# Editing a minibinder against a DNA polymerase beta domain protein

The target is a DNA polymerase beta domain protein region from Rhodothermus marinus, and the sequence may represent a single domain. Its binding site is a helical surface where aromatic and aliphatic side chains lie among charged ones.

Target sequence: MDPLLSDREALMARLRPVLEARPEVVFALLFGSVARGQATPLSDVDVGIYTEQPLDLPELGGLVNELEQVAGRPVDVVELREALEQWPALAYEAVAHGKLIFCRDEDRWVDFKCRTFLAYFDTEPLRRMMRDAFLERLKKGQLAERRYAGIPPSS

Starting minibinder, 84 residues: MDPHVRRIFELYARGEASVESALKASGFFFAVNNPGVTEDQAERLLEALERNKDRFREAREAGADAEELLRIFQEVWEEVLAED

Predicted complex (target, then binder):
Amino acid sequence: MDPLLSDREALMARLRPVLEARPEVVFALLFGSVARGQATPLSDVDVGIYTEQPLDLPELGGLVNELEQVAGRPVDVVELREALEQWPALAYEAVAHGKLIFCRDEDRWVDFKCRTFLAYFDTEPLRRMMRDAFLERLKKGQLAERRYAGIPPSS
Amino acid sequence: MDPHVRRIFELYARGEASVESALKASGFFFAVNNPGVTEDQAERLLEALERNKDRFREAREAGADAEELLRIFQEVWEEVLAED
Repeated sequence: MDPLLSDREALMARLRPVLEARPEVVFALLFGSVARGQATPLSDVDVGIYTEQPLDLPELGGLVNELEQVAGRPVDVVELREALEQWPALAYEAVAHGKLIFCRDEDRWVDFKCRTFLAYFDTEPLRRMMRDAFLERLKKGQLAERRYAGIPPSS
Repeated sequence: MDPHVRRIFELYARGEASVESALKASGFFFAVNNPGVTEDQAERLLEALERNKDRFREAREAGADAEELLRIFQEVWEEVLAED
């Protein structure tokens, strides 16, 4: 068992310098089972990158090699613009359930999130997405600020 | 205003989204990014946005920018609150 993959925050801290050192990378996400807290020792590390232009194969190979060195296991890298065009559900997975590793341009991050959700809403039921978002808010304790005043949960 | 809601209407105004997707996405981001919005209010907002779809469509056809579209959005939200 690799303890680095059992600690999502430590993993992101190792990945960040490698990604941030590449000026063409505007932002990057950790996604997949590791980001969801569902990783096993056999889980790959999934990283999404948003770049000014697509990386060519040598550039991508170099990035993957460096990421694998700091992660200590295989890393799959997905270019997020390409994913949105070809696999909107994958792009949605990265945006909605991923964790931001770093971002150097918040406006581009906001724009990409919006474009991803616009594309995804054409294909999936909004009600399930809304329910999932409110359940996540409840887990973070945000519901306690808006719950019924003075009503004990034991009833 | 939530920056995602603003961006949605910027994209809609530029013809880069359907009215249906823009209303769903703006309602979603508004509701989940505004901690004061309950799940019930979020569902009523989405229904109210759908009922007001023609206001958004007609505004874009008349050349509205994102600020005018946001004003319509805010008016719809205020109507939801007033009917509590």

At the outset, the binder's first helix lies along target Val110, Cys114 and Leu118, its second covers target Phe117 and Phe121, and its third reaches target Met130 and Phe134. Each step edits the incumbent, the best binder so far. All structures and binding effects described here are computed, and none has been measured.

## Step 1: Ser21Trp

Ser21Trp makes predicted binding much weaker. In the binder's second helix, Ser21 forms a hydrogen bond with target Asp122. The tryptophan variant cannot be placed reliably on the target, so its contacts are unknown, but a bulky ring is probably a poor substitute for a small hydroxyl.

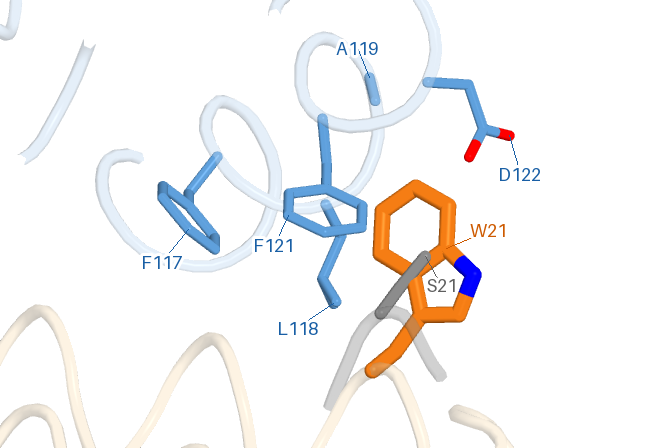
Ser21Trp near target Phe121 and Asp122, with the old side chain gray, the new one orange and target residues blue. The close-ups each come from a single predicted structure, whose polar contacts are dashed; the text goes by what most predictions agree on, which may be fewer bonds.

## Step 2: His4Phe

With His4Phe, predicted binding is about the same. In the first helix, either ring rests against target Val110, Lys113 and Cys114, but only histidine forms a hydrogen bond with the lysine. A more hydrophobic ring may offset that loss. The starting design remains the incumbent.

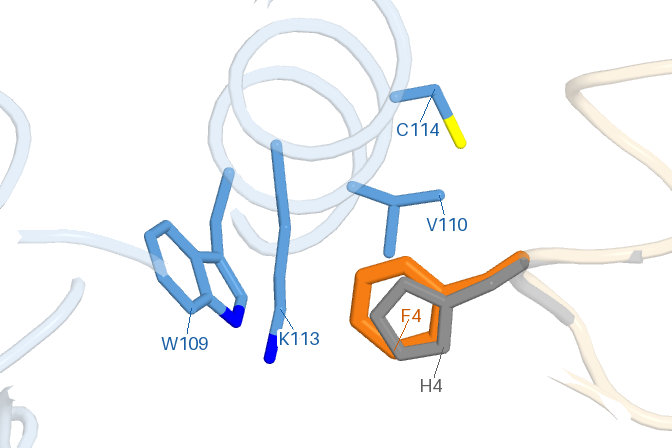
His4Phe beside target Trp109, Val110, Lys113 and Cys114.

## Step 3: Thr38Ser

Thr38Ser leaves predicted binding essentially unchanged and is not kept. This binder loop residue grazes target Phe134 and Arg146 as threonine, and only Phe134 as serine. The methyl group seems to contribute little.

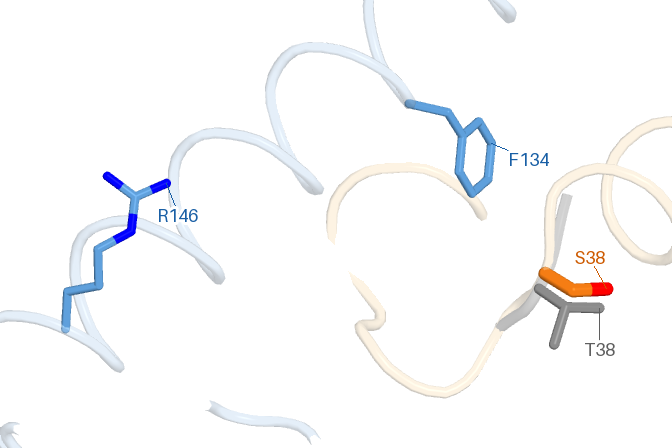
Thr38Ser with target Phe134 and Arg146.

## Step 4: Thr38Arg

Predicted binding holds level with Thr38Arg, which is also set aside. Arginine only brushes target Phe134. Nearby, binder Ala31 meets the same ring and the backbone of binder Pro35 gains a hydrogen bond with target Arg137, without evident benefit.

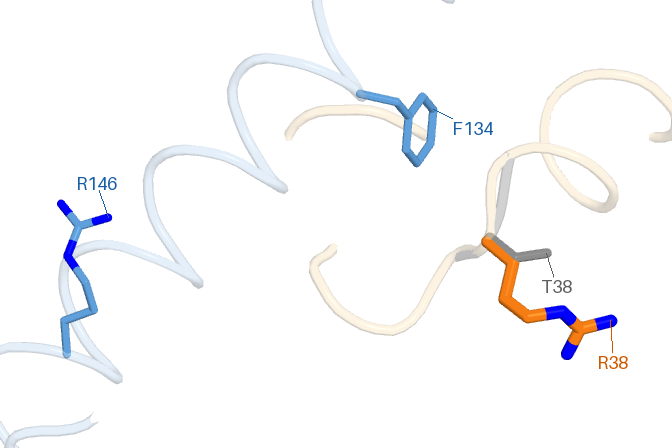
Thr38Arg with target Phe134 and Arg146.

## Step 5: Ile8Asn

Ile8Asn weakens predicted binding. The isoleucine projects from the first helix onto target Cys114 and Leu118, whereas the asparagine variant has no dependable modelled arrangement. A polar amide would probably give up water here without finding hydrogen-bond partners in return.

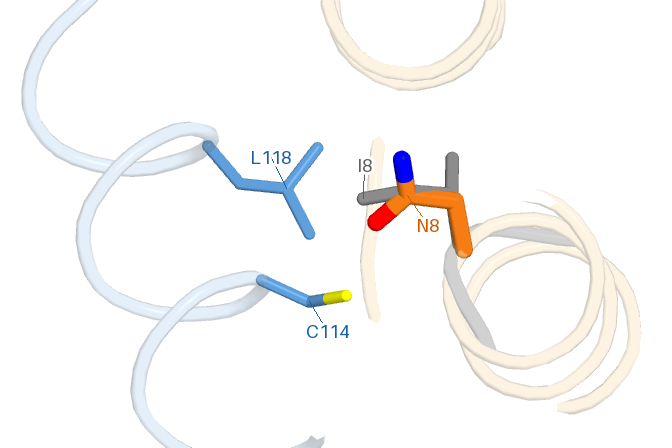
Ile8Asn beside target Cys114 and Leu118.

## Step 6: Asn34Gln

Asn34Gln makes no appreciable difference to predicted binding and is dropped. Either amide in this binder loop merely skims target Arg137, suggesting a peripheral position. Binder Ile8 loses contact with target Leu118 at no apparent cost.

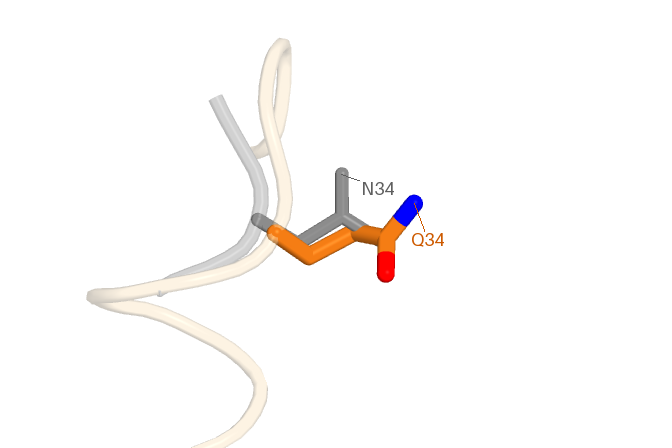
Asn34Gln, with no target residue close enough to draw.

## Step 7: His4Arg

After His4Arg, predicted binding is far weaker. Histidine lies against target Val110, Lys113 and Cys114, while arginine yields no trustworthy placement. Since the neutral phenylalanine is tolerated, a plausible cause is a long, positively charged side chain beside the target's lysine.

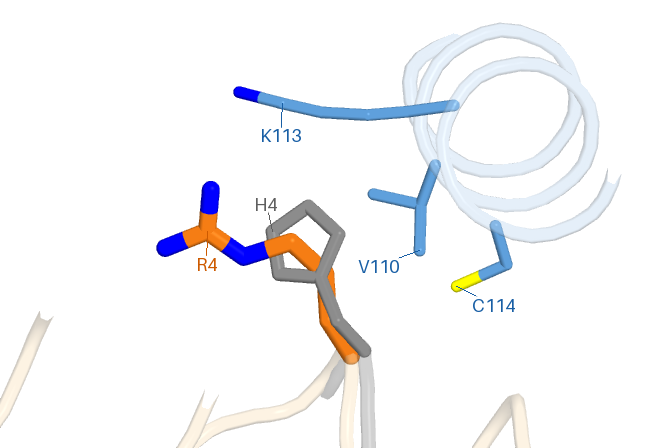
His4Arg beside target Val110, Lys113 and Cys114.

## Step 8: Lys24Arg

Lys24Arg leaves predicted binding much as it was, and the incumbent stands. Both side chains reach from the second helix to target Phe121 and Leu126, presumably through their similar aliphatic stems. Binder Ile8 again slips away from target Leu118.

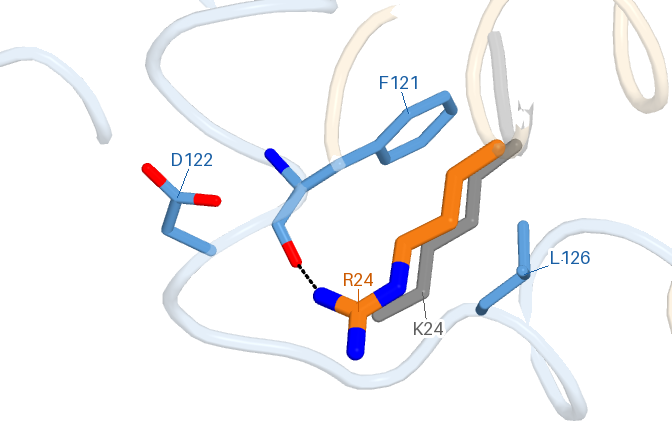
Lys24Arg near target Phe121, Asp122 and Leu126.

## Step 9: Ala25Leu

Ala25Leu makes predicted binding stronger. From the second helix, alanine touches target Leu118 and Phe121; leucine keeps these partners and extends to target Phe117 and Leu126. It probably fills hydrophobic space that a methyl group leaves open.

Neighbouring contacts adjust: binder Pro3 meets target Val110, while binder Phe28 and Phe29 lose target Phe121 and Cys114, respectively. The edit is carried forward in the new incumbent.

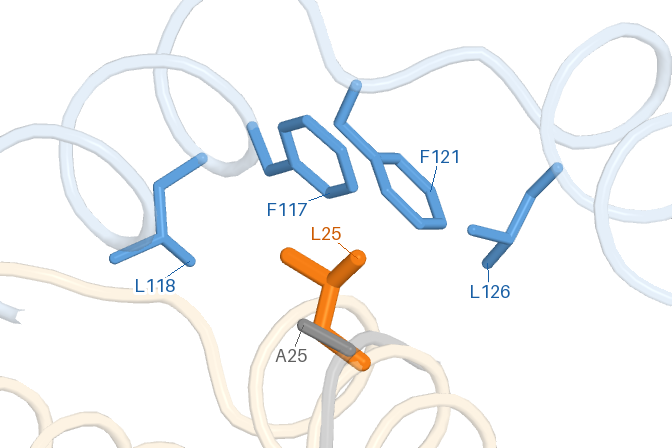
Ala25Leu among target Phe117, Leu118, Phe121 and Leu126.

## Step 10: Leu11Glu

Leu11Glu sharply weakens predicted binding. Leucine in the first helix sits against target Arg115 and Leu118, and the glutamate variant cannot be positioned with confidence. Although a carboxylate could in principle pair with the arginine, the position appears to need leucine's nonpolar shape.

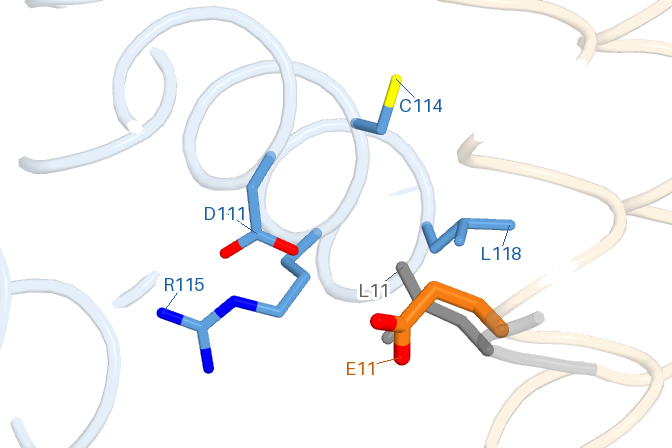
Leu11Glu near target Asp111, Cys114, Arg115 and Leu118.

## Step 11: Glu39Ile

With Glu39Ile, predicted binding is weaker. Both residues contact target Phe134 from the third helix. Binder Ala31 and Ala42 gain target Phe134 and Met130, respectively, and binder Arg7 gains a salt bridge with target Asp107. Binder Leu11, however, loses target Leu118. These mixed changes do not clearly explain the decline.

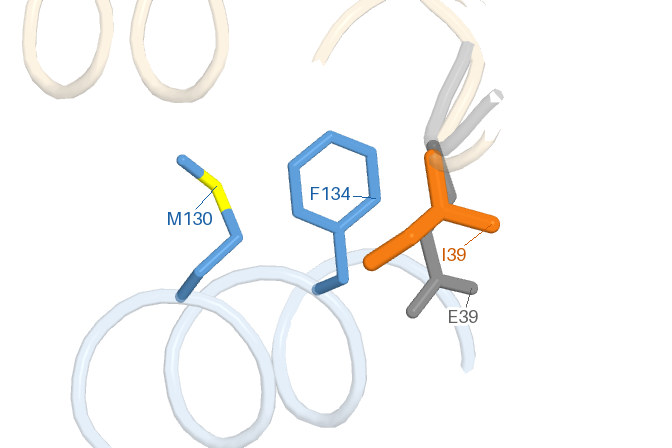
Glu39Ile beside target Met130 and Phe134.

## Step 12: His4Phe

His4Phe, now made alongside binder Leu25, gives stronger predicted binding and joins the incumbent. As before, the ring retains target Val110, Lys113 and Cys114 and gives up the hydrogen bond. Binder Pro3 also leaves target Val110.

Phenylalanine may suit the nonpolar surface formed by valine, cysteine and the lysine stem, but the contacts do not reveal why it helps only now. An edit's value can apparently depend on the rest of the sequence.

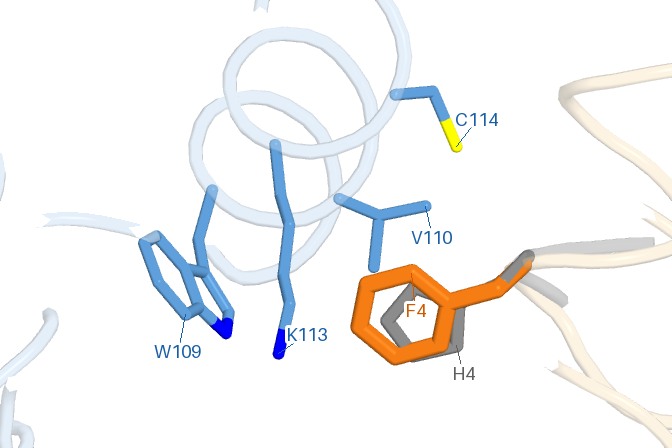
His4Phe with target Trp109, Val110, Lys113 and Cys114.

## Step 13: Leu11Met

Leu11Met leaves predicted binding much weaker. Methionine keeps target Arg115 but trades target Leu118 for Cys114. Distant contacts change too: among other gains and losses, binder Leu25 leaves target Leu126, and binder Val32 and Leu46 leave target Met130. Together with the glutamate result, this suggests that leucine's branched shape matters as well as its hydrophobicity.

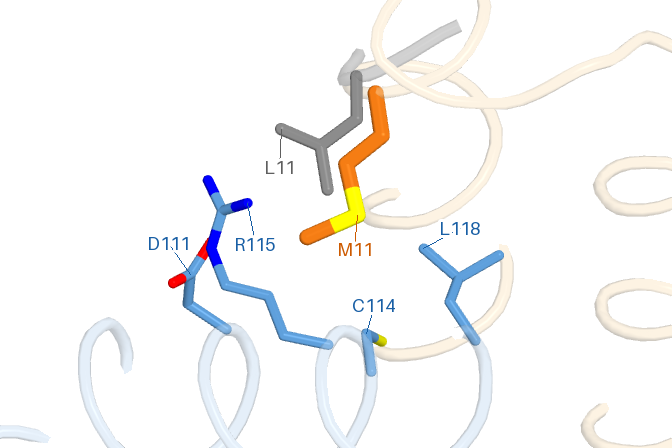
Leu11Met near target Cys114, Arg115 and Leu118.

## Step 14: Val32Leu

Under Val32Leu, predicted binding becomes far weaker. Valine in the second helix touches target Met130 and Ala133, and its backbone forms a hydrogen bond with target Arg137. Leucine preserves only that bond, while binder Ser21 loses target Phe121 and binder Leu25 loses target Leu126. Its bulky nonpolar tip may seat the helix poorly, though the contacts do not settle the cause.

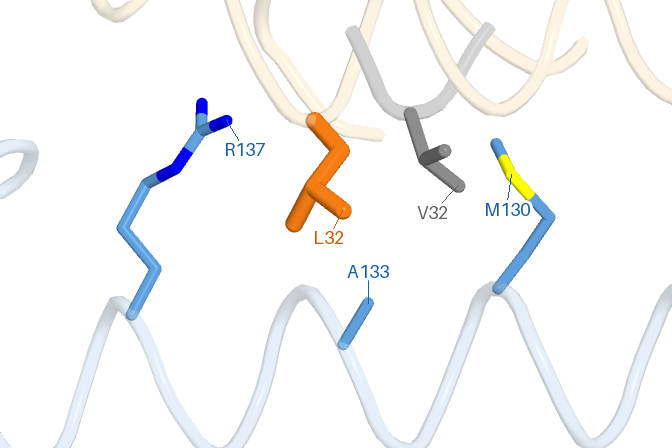
Val32Leu near target Met130, Ala133 and Arg137.

## Step 15: Arg7Asn

Arg7Asn greatly weakens predicted binding. From the first helix, arginine forms a salt bridge with target Asp111 and a hydrogen bond to the backbone of target Asp107. Asparagine still touches target Val110, Asp111 and Cys114 but makes neither polar interaction. Reach and positive charge probably both matter at this acidic patch.

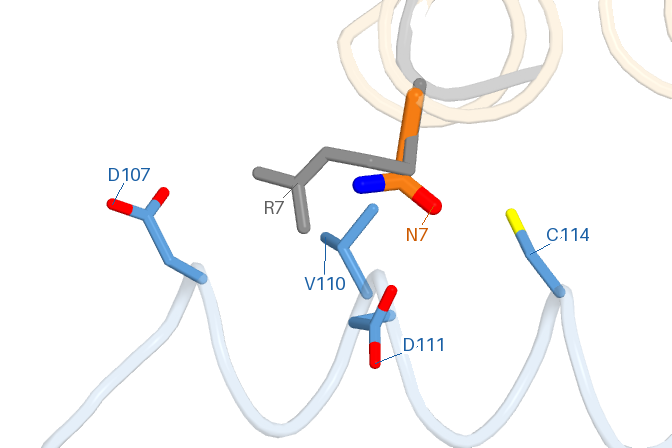
Arg7Asn beside target Asp107, Val110, Asp111 and Cys114.

## Step 16: Glu16Pro

With Glu16Pro, predicted binding is much weaker. Glutamate, in the loop between the binder's first and second helices, forms a salt bridge with target Arg115. Proline makes no lasting target contact, and besides removing the charge it may restrict the loop's shape.

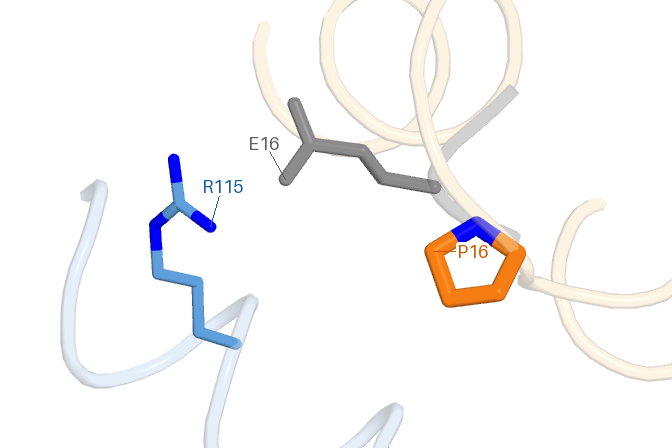
Glu16Pro beside target Arg115.

## Step 17: Val32Glu

Val32Glu strengthens predicted binding and enters the incumbent. Valine's contacts with target Met130, Ala133 and Arg137 disappear, and glutamate finds no consistent partner. Binder Arg7 regains its salt bridge with target Asp107, while binder Ser21 and Lys24 lose target Phe121 and binder Leu25 loses target Leu126.

Direct contacts do not explain the gain. Glutamate is comfortable in water and suits a helix better than valine, so it may act through the binder's own structure or its seating on the target.

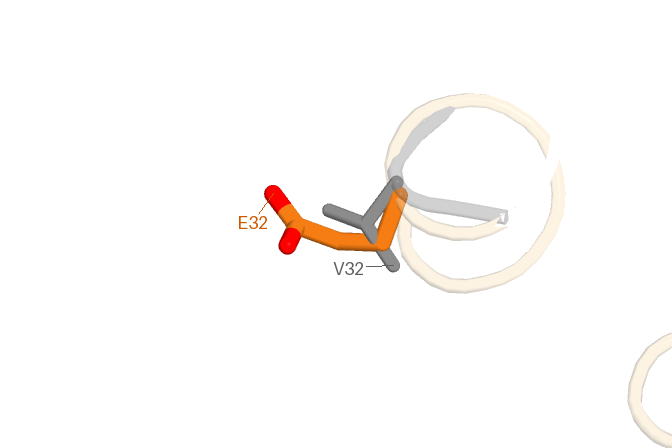
Val32Glu, with the old binder laid onto the new pose and no target residue close enough to draw.

## Step 18: Ser21Trp

Ser21Trp, repeated on the current incumbent, gives weaker predicted binding. Tryptophan reaches target Phe121 but forfeits serine's hydrogen bond with target Asp122. The binder shifts, and its Arg7 loses the salt bridge with target Asp107. The aromatic contact seems insufficient to repay these losses.

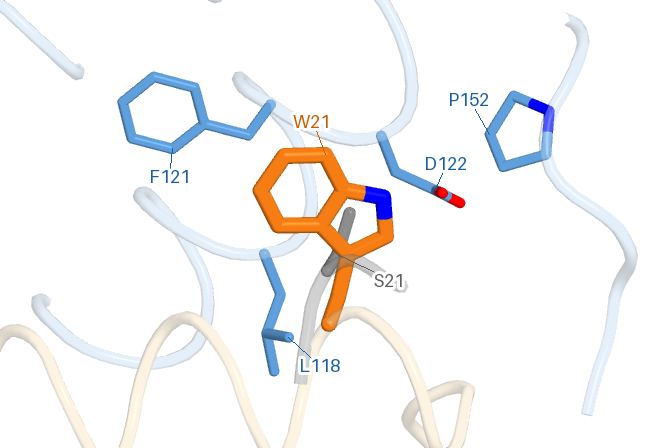
Ser21Trp near target Leu118, Phe121, Asp122 and Pro152.

## The final design: His4Phe/Ala25Leu/Val32Glu

The best design overall carries His4Phe/Ala25Leu/Val32Glu. Its predicted binding is much stronger than that of the starting design, and its interface is modelled with confidence.

Final sequence: MDPFVRRIFELYARGEASVESALKLSGFFFAENNPGVTEDQAERLLEALERNKDRFREAREAGADAEELLRIFQEVWEEVLAED

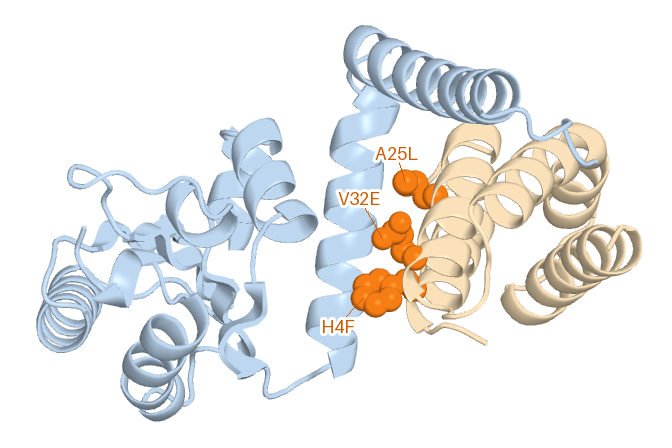
The whole final complex, with the target pale blue, the binder pale orange and the His4Phe/Ala25Leu/Val32Glu side chains as orange spheres.

## What this target wants from a binder

The predictions favor a closely fitted hydrophobic centre. Binder Leu25 covers target Phe117, Leu118 and Phe121, with binder Phe28 and Phe29 also meeting target Phe117. Branched nonpolar side chains at binder positions 8 and 11 suit target Leu118, and a neutral aromatic ring at binder position 4 suits target Val110, Lys113 and Cys114.

Around that centre, they favor matched polar partners: a long cation at binder position 7 for target Asp107 and Asp111, an acid at binder position 16 for target Arg115, and a small hydrogen-bond donor at binder position 21 for target Asp122. Glutamate is preferred at binder position 32, apparently for indirect reasons, while the edits tried at binder positions 24, 34 and 38 matter little.

The predictions argue against arginine at binder position 4, polar replacements at 8 or 11, and loss of the charges at 7 and 16. They also disfavor methionine at 11, tryptophan at 21, leucine at 32 and isoleucine at 39, so a hydrophobic side chain is expected to help only where its shape fits.